# A minibinder against a Fis family transcriptional regulator

Target, a Fis family transcriptional regulator from Cyanophyceae (possibly a single domain): MEPISMIIAALSAGAIAATKDTAGTAVKDAYQGLKTLIKKKFEGDVLGQAMVDAKPEEIKQAEGLLKDKITKAGADQDQEIIKVAQDLLEKVKEQPGGQEIINQTQTNTMSGNTVGGNVNFAPTVQNQG

Starting binder, 63 residues: SNDEIEELFEEVLRLARELGISDDEVEEAIEELERELGSKKDALRMLLKFLKRLAKKIKKKKN

The site is a mostly helical stretch of the target, from D45 to K72. Target V46, L47, A50, M51, A54, A62 and L65 form a nonpolar surface bordered by charged residues. The binder's helix 2 lies along target A62 to L65, its helix 3 covers target L47 to Q61, and its loop residue I21 rests on target V46 and L47.

Structures and binding effects here are model predictions, so experiments might show something different. Each round applies substitutions to the incumbent, the best binder so far.

## Helix 2, helix 3 and the loop

Round 1 tries I5T/E36R/M46I. Binder I5 has no steady target contact, E36 touches target A62 and hydrogen bonds to the backbone of E63 and G64, and binder M46 lies against target E58 and Q61. Predicted binding strength seems level with the starting design, which stays the incumbent. R36 forms a salt bridge with target E63, while I46 keeps only target Q61. Gains and losses may cancel.

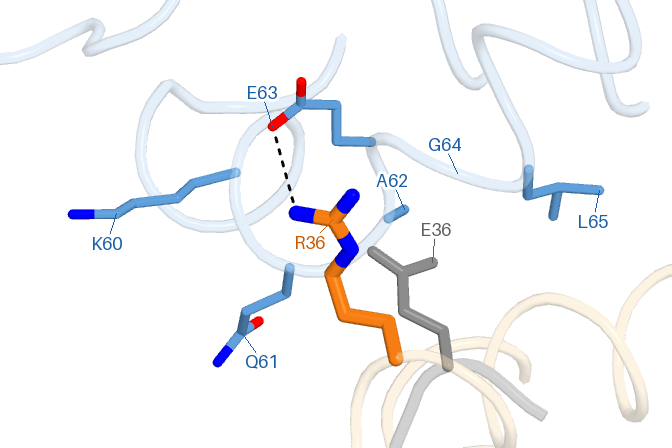
E36R near target Q61 to L65, with the old side chain gray, the new one orange and target residues blue. Only one of the repeated predictions is pictured each time, with dashes for its possible hydrogen bonds; the discussion ignores those that don't recur across predictions.

Round 2 makes A29S in helix 2, where alanine sits against target L65. Compared with the incumbent, it is predicted to preserve affinity, and it is not kept. Serine still touches target L65, suggesting that either small side chain fits.

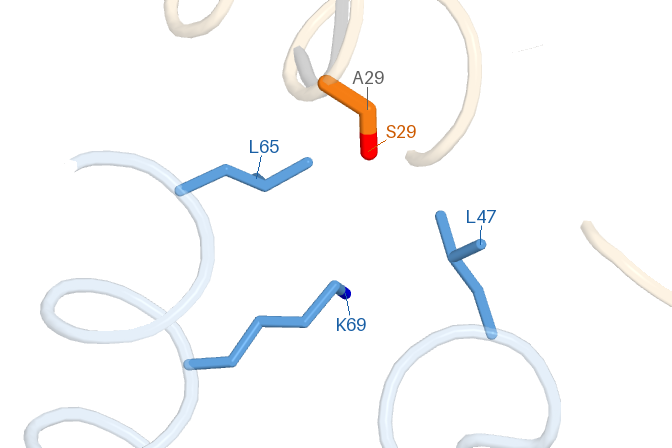
A29S near target L47, L65 and K69, with the old binder laid onto the new pose.

Round 3 makes I21V, shortening the loop residue that touches target V46 and L47. In the model, this variant probably binds about as strongly, so the incumbent stands. Valine reaches only target V46, which suggests the loop's contact with target L47 is dispensable.

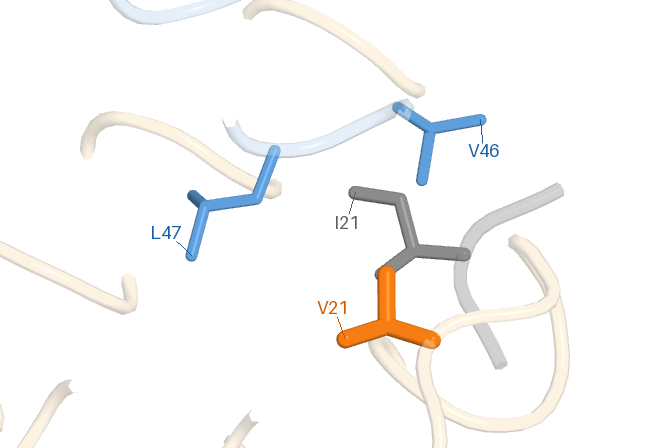
I21V beside target V46 and L47.

Round 4 combines E36D/L37H/L47Q. Binder E36 holds the target backbone at E63 and G64, binder L37 grazes target Q61, and binder L47 meets the target's own L47. This form is predicted to grip the target far less tightly and is dropped. The model cannot place it reliably, so its contacts are unknown. Aspartate may be too short for the backbone bonds, or glutamine too polar for a leucine contact, but no single substitution can be blamed.

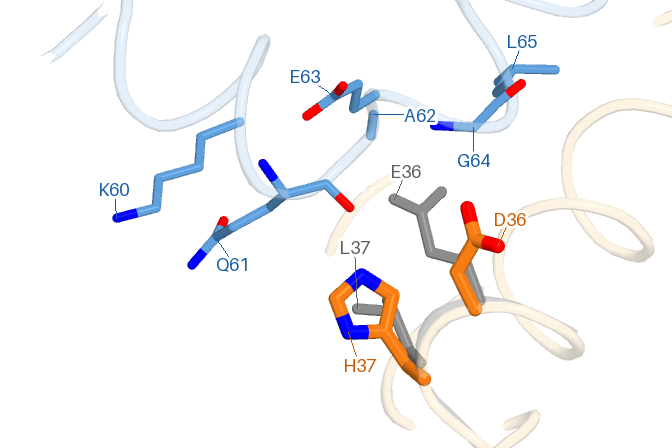
E36D and L37H near target K60 to L65, with the variant laid onto the earlier design's pose.

Round 5 pairs L37N/F50W. L37 brushes target Q61, while binder F50 spreads over target L47, A50, M51 and A54. The computed performance is on a par with the incumbent, which stays. N37 hydrogen bonds to the backbone of target Q61, and W50 lies against target M51, E58 and A62, with a hydrogen bond to E58. There appears to be room for a larger aromatic ring, though the new hydrogen bonds may only replace those made with water.

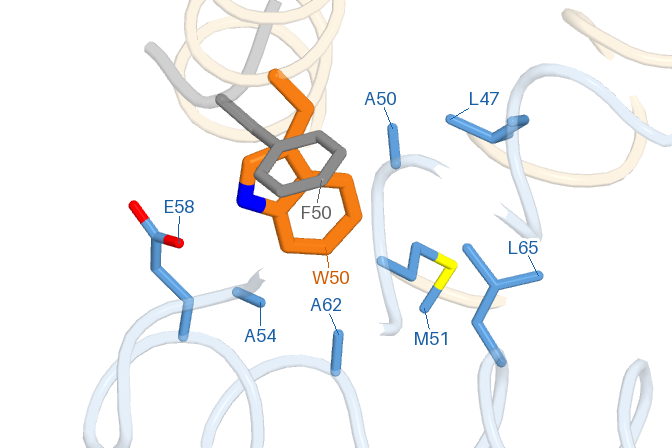
F50W among target L47, A50, M51, A54, E58, A62 and L65.

## Helix 1 and the middle of helix 2

Round 6 makes L19G in helix 1, where leucine only skims target V46. With this substitution, binding is expected to go up, and the variant becomes the incumbent. G19 hardly touches the target either. Elsewhere, binder L37 settles against target Q61 and binder L54 against target V46. Both contacts also appear in rounds 2 and 3 without benefit, so they do not explain the gain. Glycine may ease the backbone's turn into the loop.

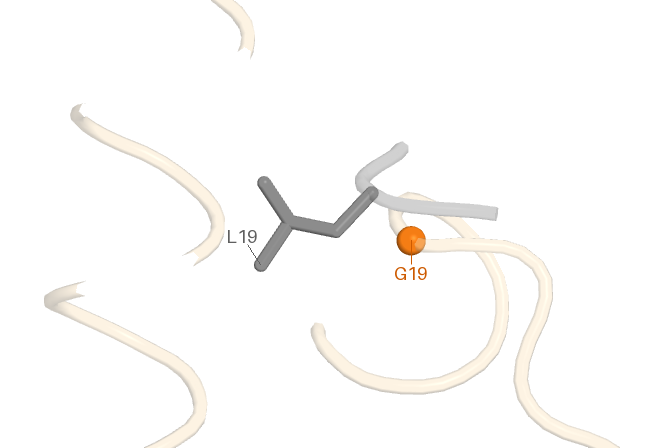
L19G, with no target residue close enough to draw.

Round 7 makes R35Q at a helix 2 position with no steady target contact. Modelled binding strength seems level with the incumbent, and arginine stays. Glutamine finds no partner either, which probably explains why losing the charge matters little.

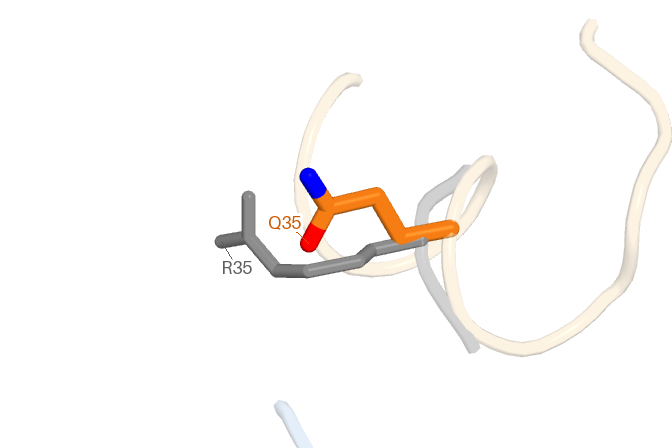
R35Q, with no target residue near enough to show.

Round 8 makes E32I, replacing a glutamate that lies against target G64 and L65. It is predicted to enhance affinity and is carried forward. I32 contacts target L65 and D68. A nonpolar side chain plausibly covers the leucine better, and it also removes a negative charge near the aspartate.

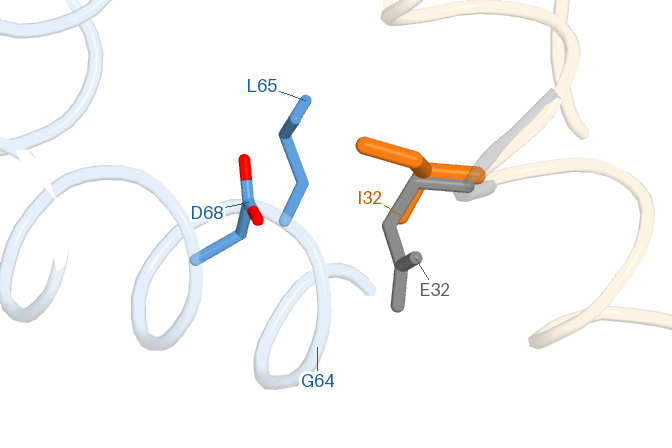
E32I beside target G64, L65 and D68.

## The nonpolar surface and target E58

Round 9 tries A29L/F50V. A29 touches target L65, and binder F50 now rests on target M51, A54, E58 and A62. By prediction, the variant probably binds far less strongly, and it is discarded. No reliable bound structure emerges. Leucine may crowd a space that accepts alanine or serine, and valine may leave a gap where an aromatic ring fits. Either or both could be responsible.

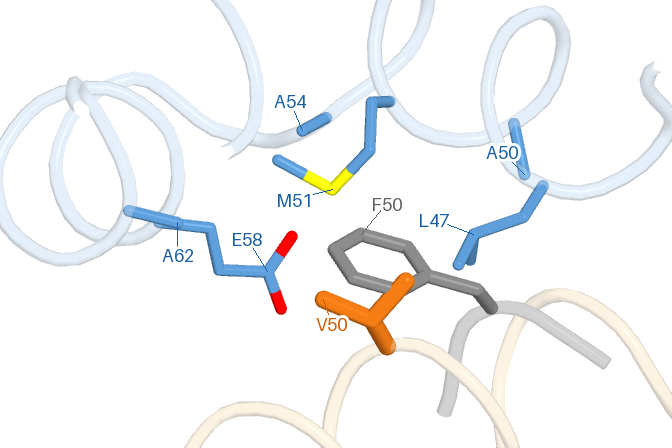
F50V among target L47, A50, M51, A54, E58 and A62.

Round 10 makes M46I/L54I in helix 3. M46 currently touches target Q61 and A62, and binder L54 touches target V46. This form is modelled to grip the target more tightly and becomes the incumbent. I46 lies against target E58 and Q61, I54 spans target V46, L47 and A50, and binder F50 regains target L47. Fuller coverage of the nonpolar surface is a likely reason, although neither substitution is tested alone.

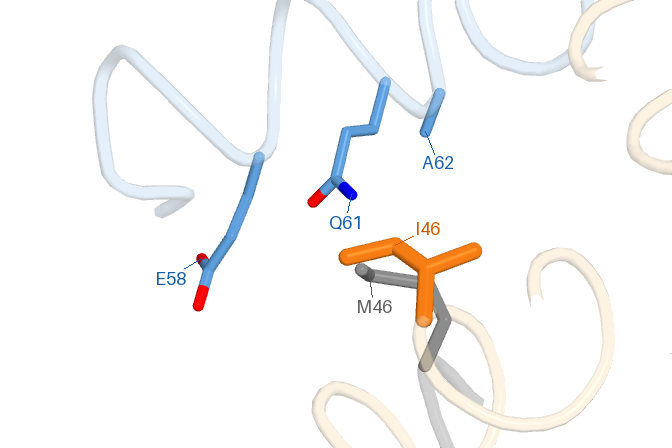
M46I beside target E58, Q61 and A62.

Round 11 tries I32L/I46E. I32 covers target G64, L65 and D68, while binder I46 meets target E58 and Q61. In the prediction, this form performs far worse than the incumbent, so both isoleucines stay. L32 loses target G64, and E46 retains only target Q61. Repulsion between the new glutamate and target E58 is a plausible cause, but the altered shape at binder position 32 may contribute.

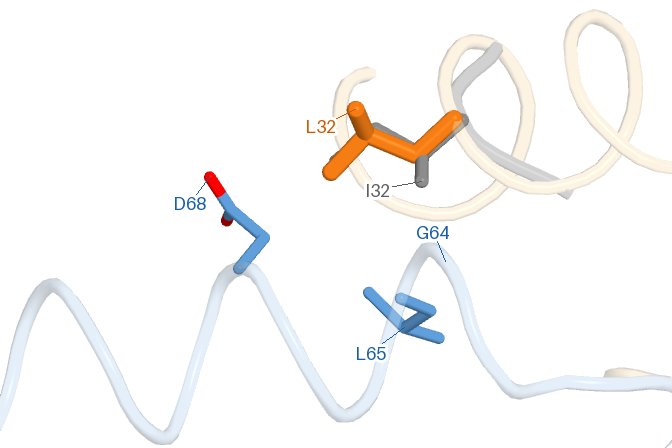
I32L beside target G64, L65 and D68.

Round 12 returns to A29S, with alanine still against target L65. If it is applied to this incumbent, binding is expected to stay flat, and it is not adopted. Serine keeps the contact, as in round 2, again suggesting room for a small hydroxyl group.

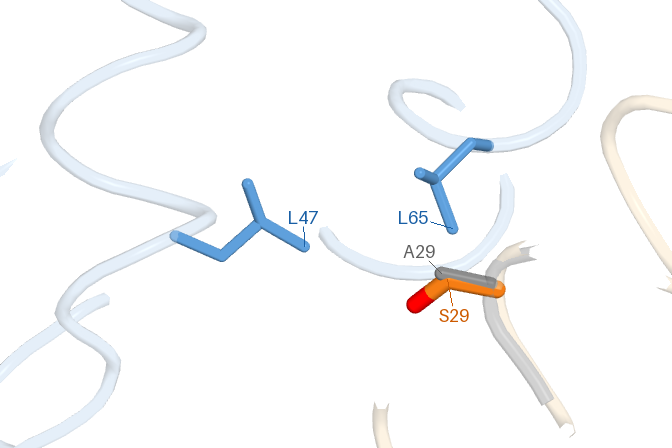
A29S beside target L47 and L65.

## The charged rim and the outer faces

Round 13 makes E27D at a helix 2 position that does not steadily touch the target. Computed binding strength seems level with the incumbent, which is retained. Aspartate has the same charge and also lacks a partner, so the target probably sees little difference.

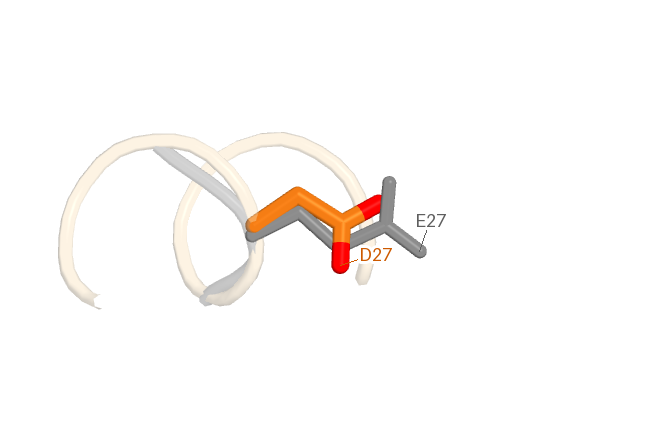
E27D, with the old binder laid onto the new pose and no target residue close enough to draw.

Round 14 combines E36R/K49I/K62N. In this incumbent, E36 sits near the like charge of target E63, without its original backbone bonds. Binder K49 grazes target E58 and Q61, and binder K62 has no steady contact. The combination is predicted to enhance affinity and is carried forward. R36 forms a salt bridge with target E63, though it also approaches the positive target K67. I49 only brushes target E58, N62 stays clear, and binder F50 loses target L47.

Turning repulsion into attraction is the most visible explanation, but it is not isolated. The same bridge forms in round 1 with no net gain, perhaps because there it replaces backbone hydrogen bonds, or because the accompanying substitutions differ.

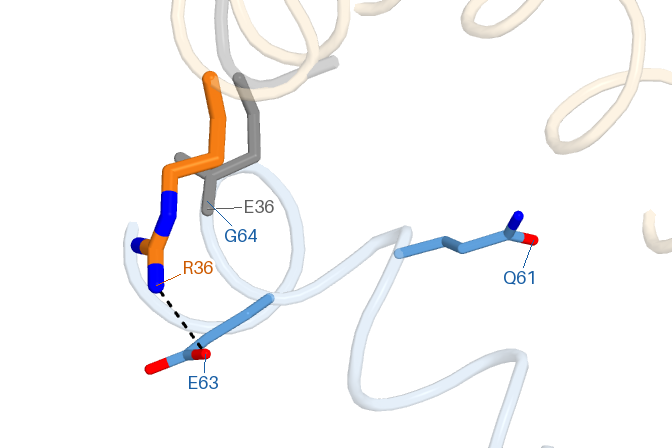
E36R beside target Q61, E63 and G64.

Round 15 makes E31R, reversing a helix 2 charge that has no steady target partner. The modelled variant probably binds as strongly as the incumbent, which stays. R31 finds no partner either, and binder I21 slips off target V46 at no apparent cost.

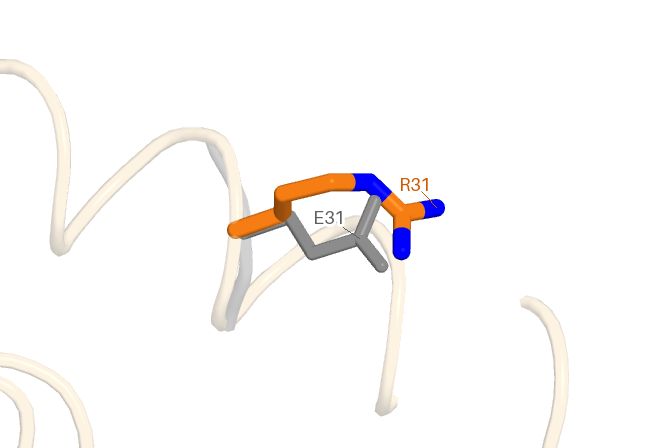
E31R, with no target residue within drawing range.

Round 16 tries A29S/R35Q/K40P. A29 touches target L65, while binder R35 and K40 make no lasting contact. This form is predicted to grip the target about as tightly and is not kept. S29 holds target L65, and the other two remain unengaged. Proline often disrupts helices, but may be tolerated because it falls near the start of helix 3.

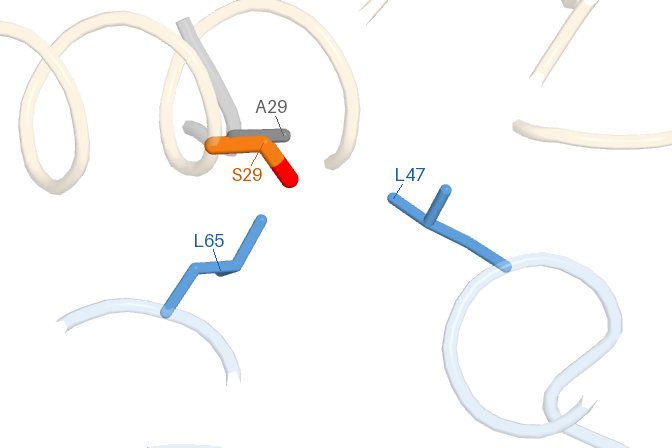
A29S near target L47 and L65.

Round 17 makes E34A/R35Q/D42S, replacing charged residues in helices 2 and 3 that lack steady target contacts. Its predicted performance is on a par with the incumbent, which is unchanged. The new side chains do not engage the target either, which probably accounts for the result.

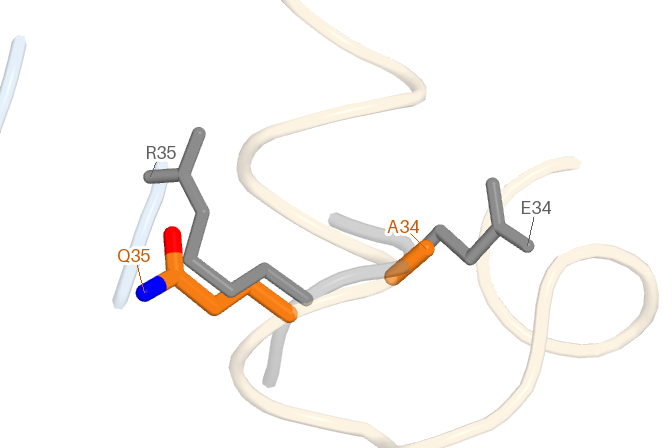
R35Q and E34A, with no target residue close enough to draw.

## The whole interface

The best design carries L19G/E32I/E36R/M46I/K49I/L54I/K62N. It is predicted to bind far better than the starting design, and its interface is modelled with confidence.

Final binder: SNDEIEELFEEVLRLAREGGISDDEVEEAIEILERRLGSKKDALRILLIFLKRIAKKIKKKNN

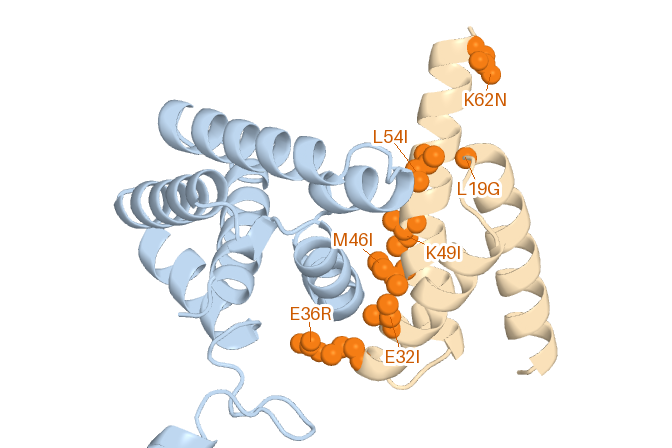
The final complex, with the target pale blue, the binder pale orange and side chains that differ from the start as orange spheres.

The predictions favor a nonpolar face across helices 2 and 3. On helix 2, I32, L33 and a small residue at position 29 cover target L65. On helix 3, they favor a large aromatic at position 50 over target M51 and A62, isoleucine at 46 against target E58 and Q61, and isoleucine at 54 over target V46, L47 and A50. Binder I21 and L47 complete this face, and glycine is preferred to leucine at position 19 for reasons the contacts leave unclear.

At the rim, the favored design pairs binder R36 with target E63, R53 with target E58, E25 with target K69 and E28 with target K72, though only position 36 is varied. The substitutions tried at binder positions 27, 31, 34, 35, 40 and 42 make little predicted difference.

The changes to avoid are known only as combinations: a larger residue at 29 with a smaller one at 50, an acid at 46 with leucine at 32, and a shorter acid at 36 with polar replacements for binder L37 and L47.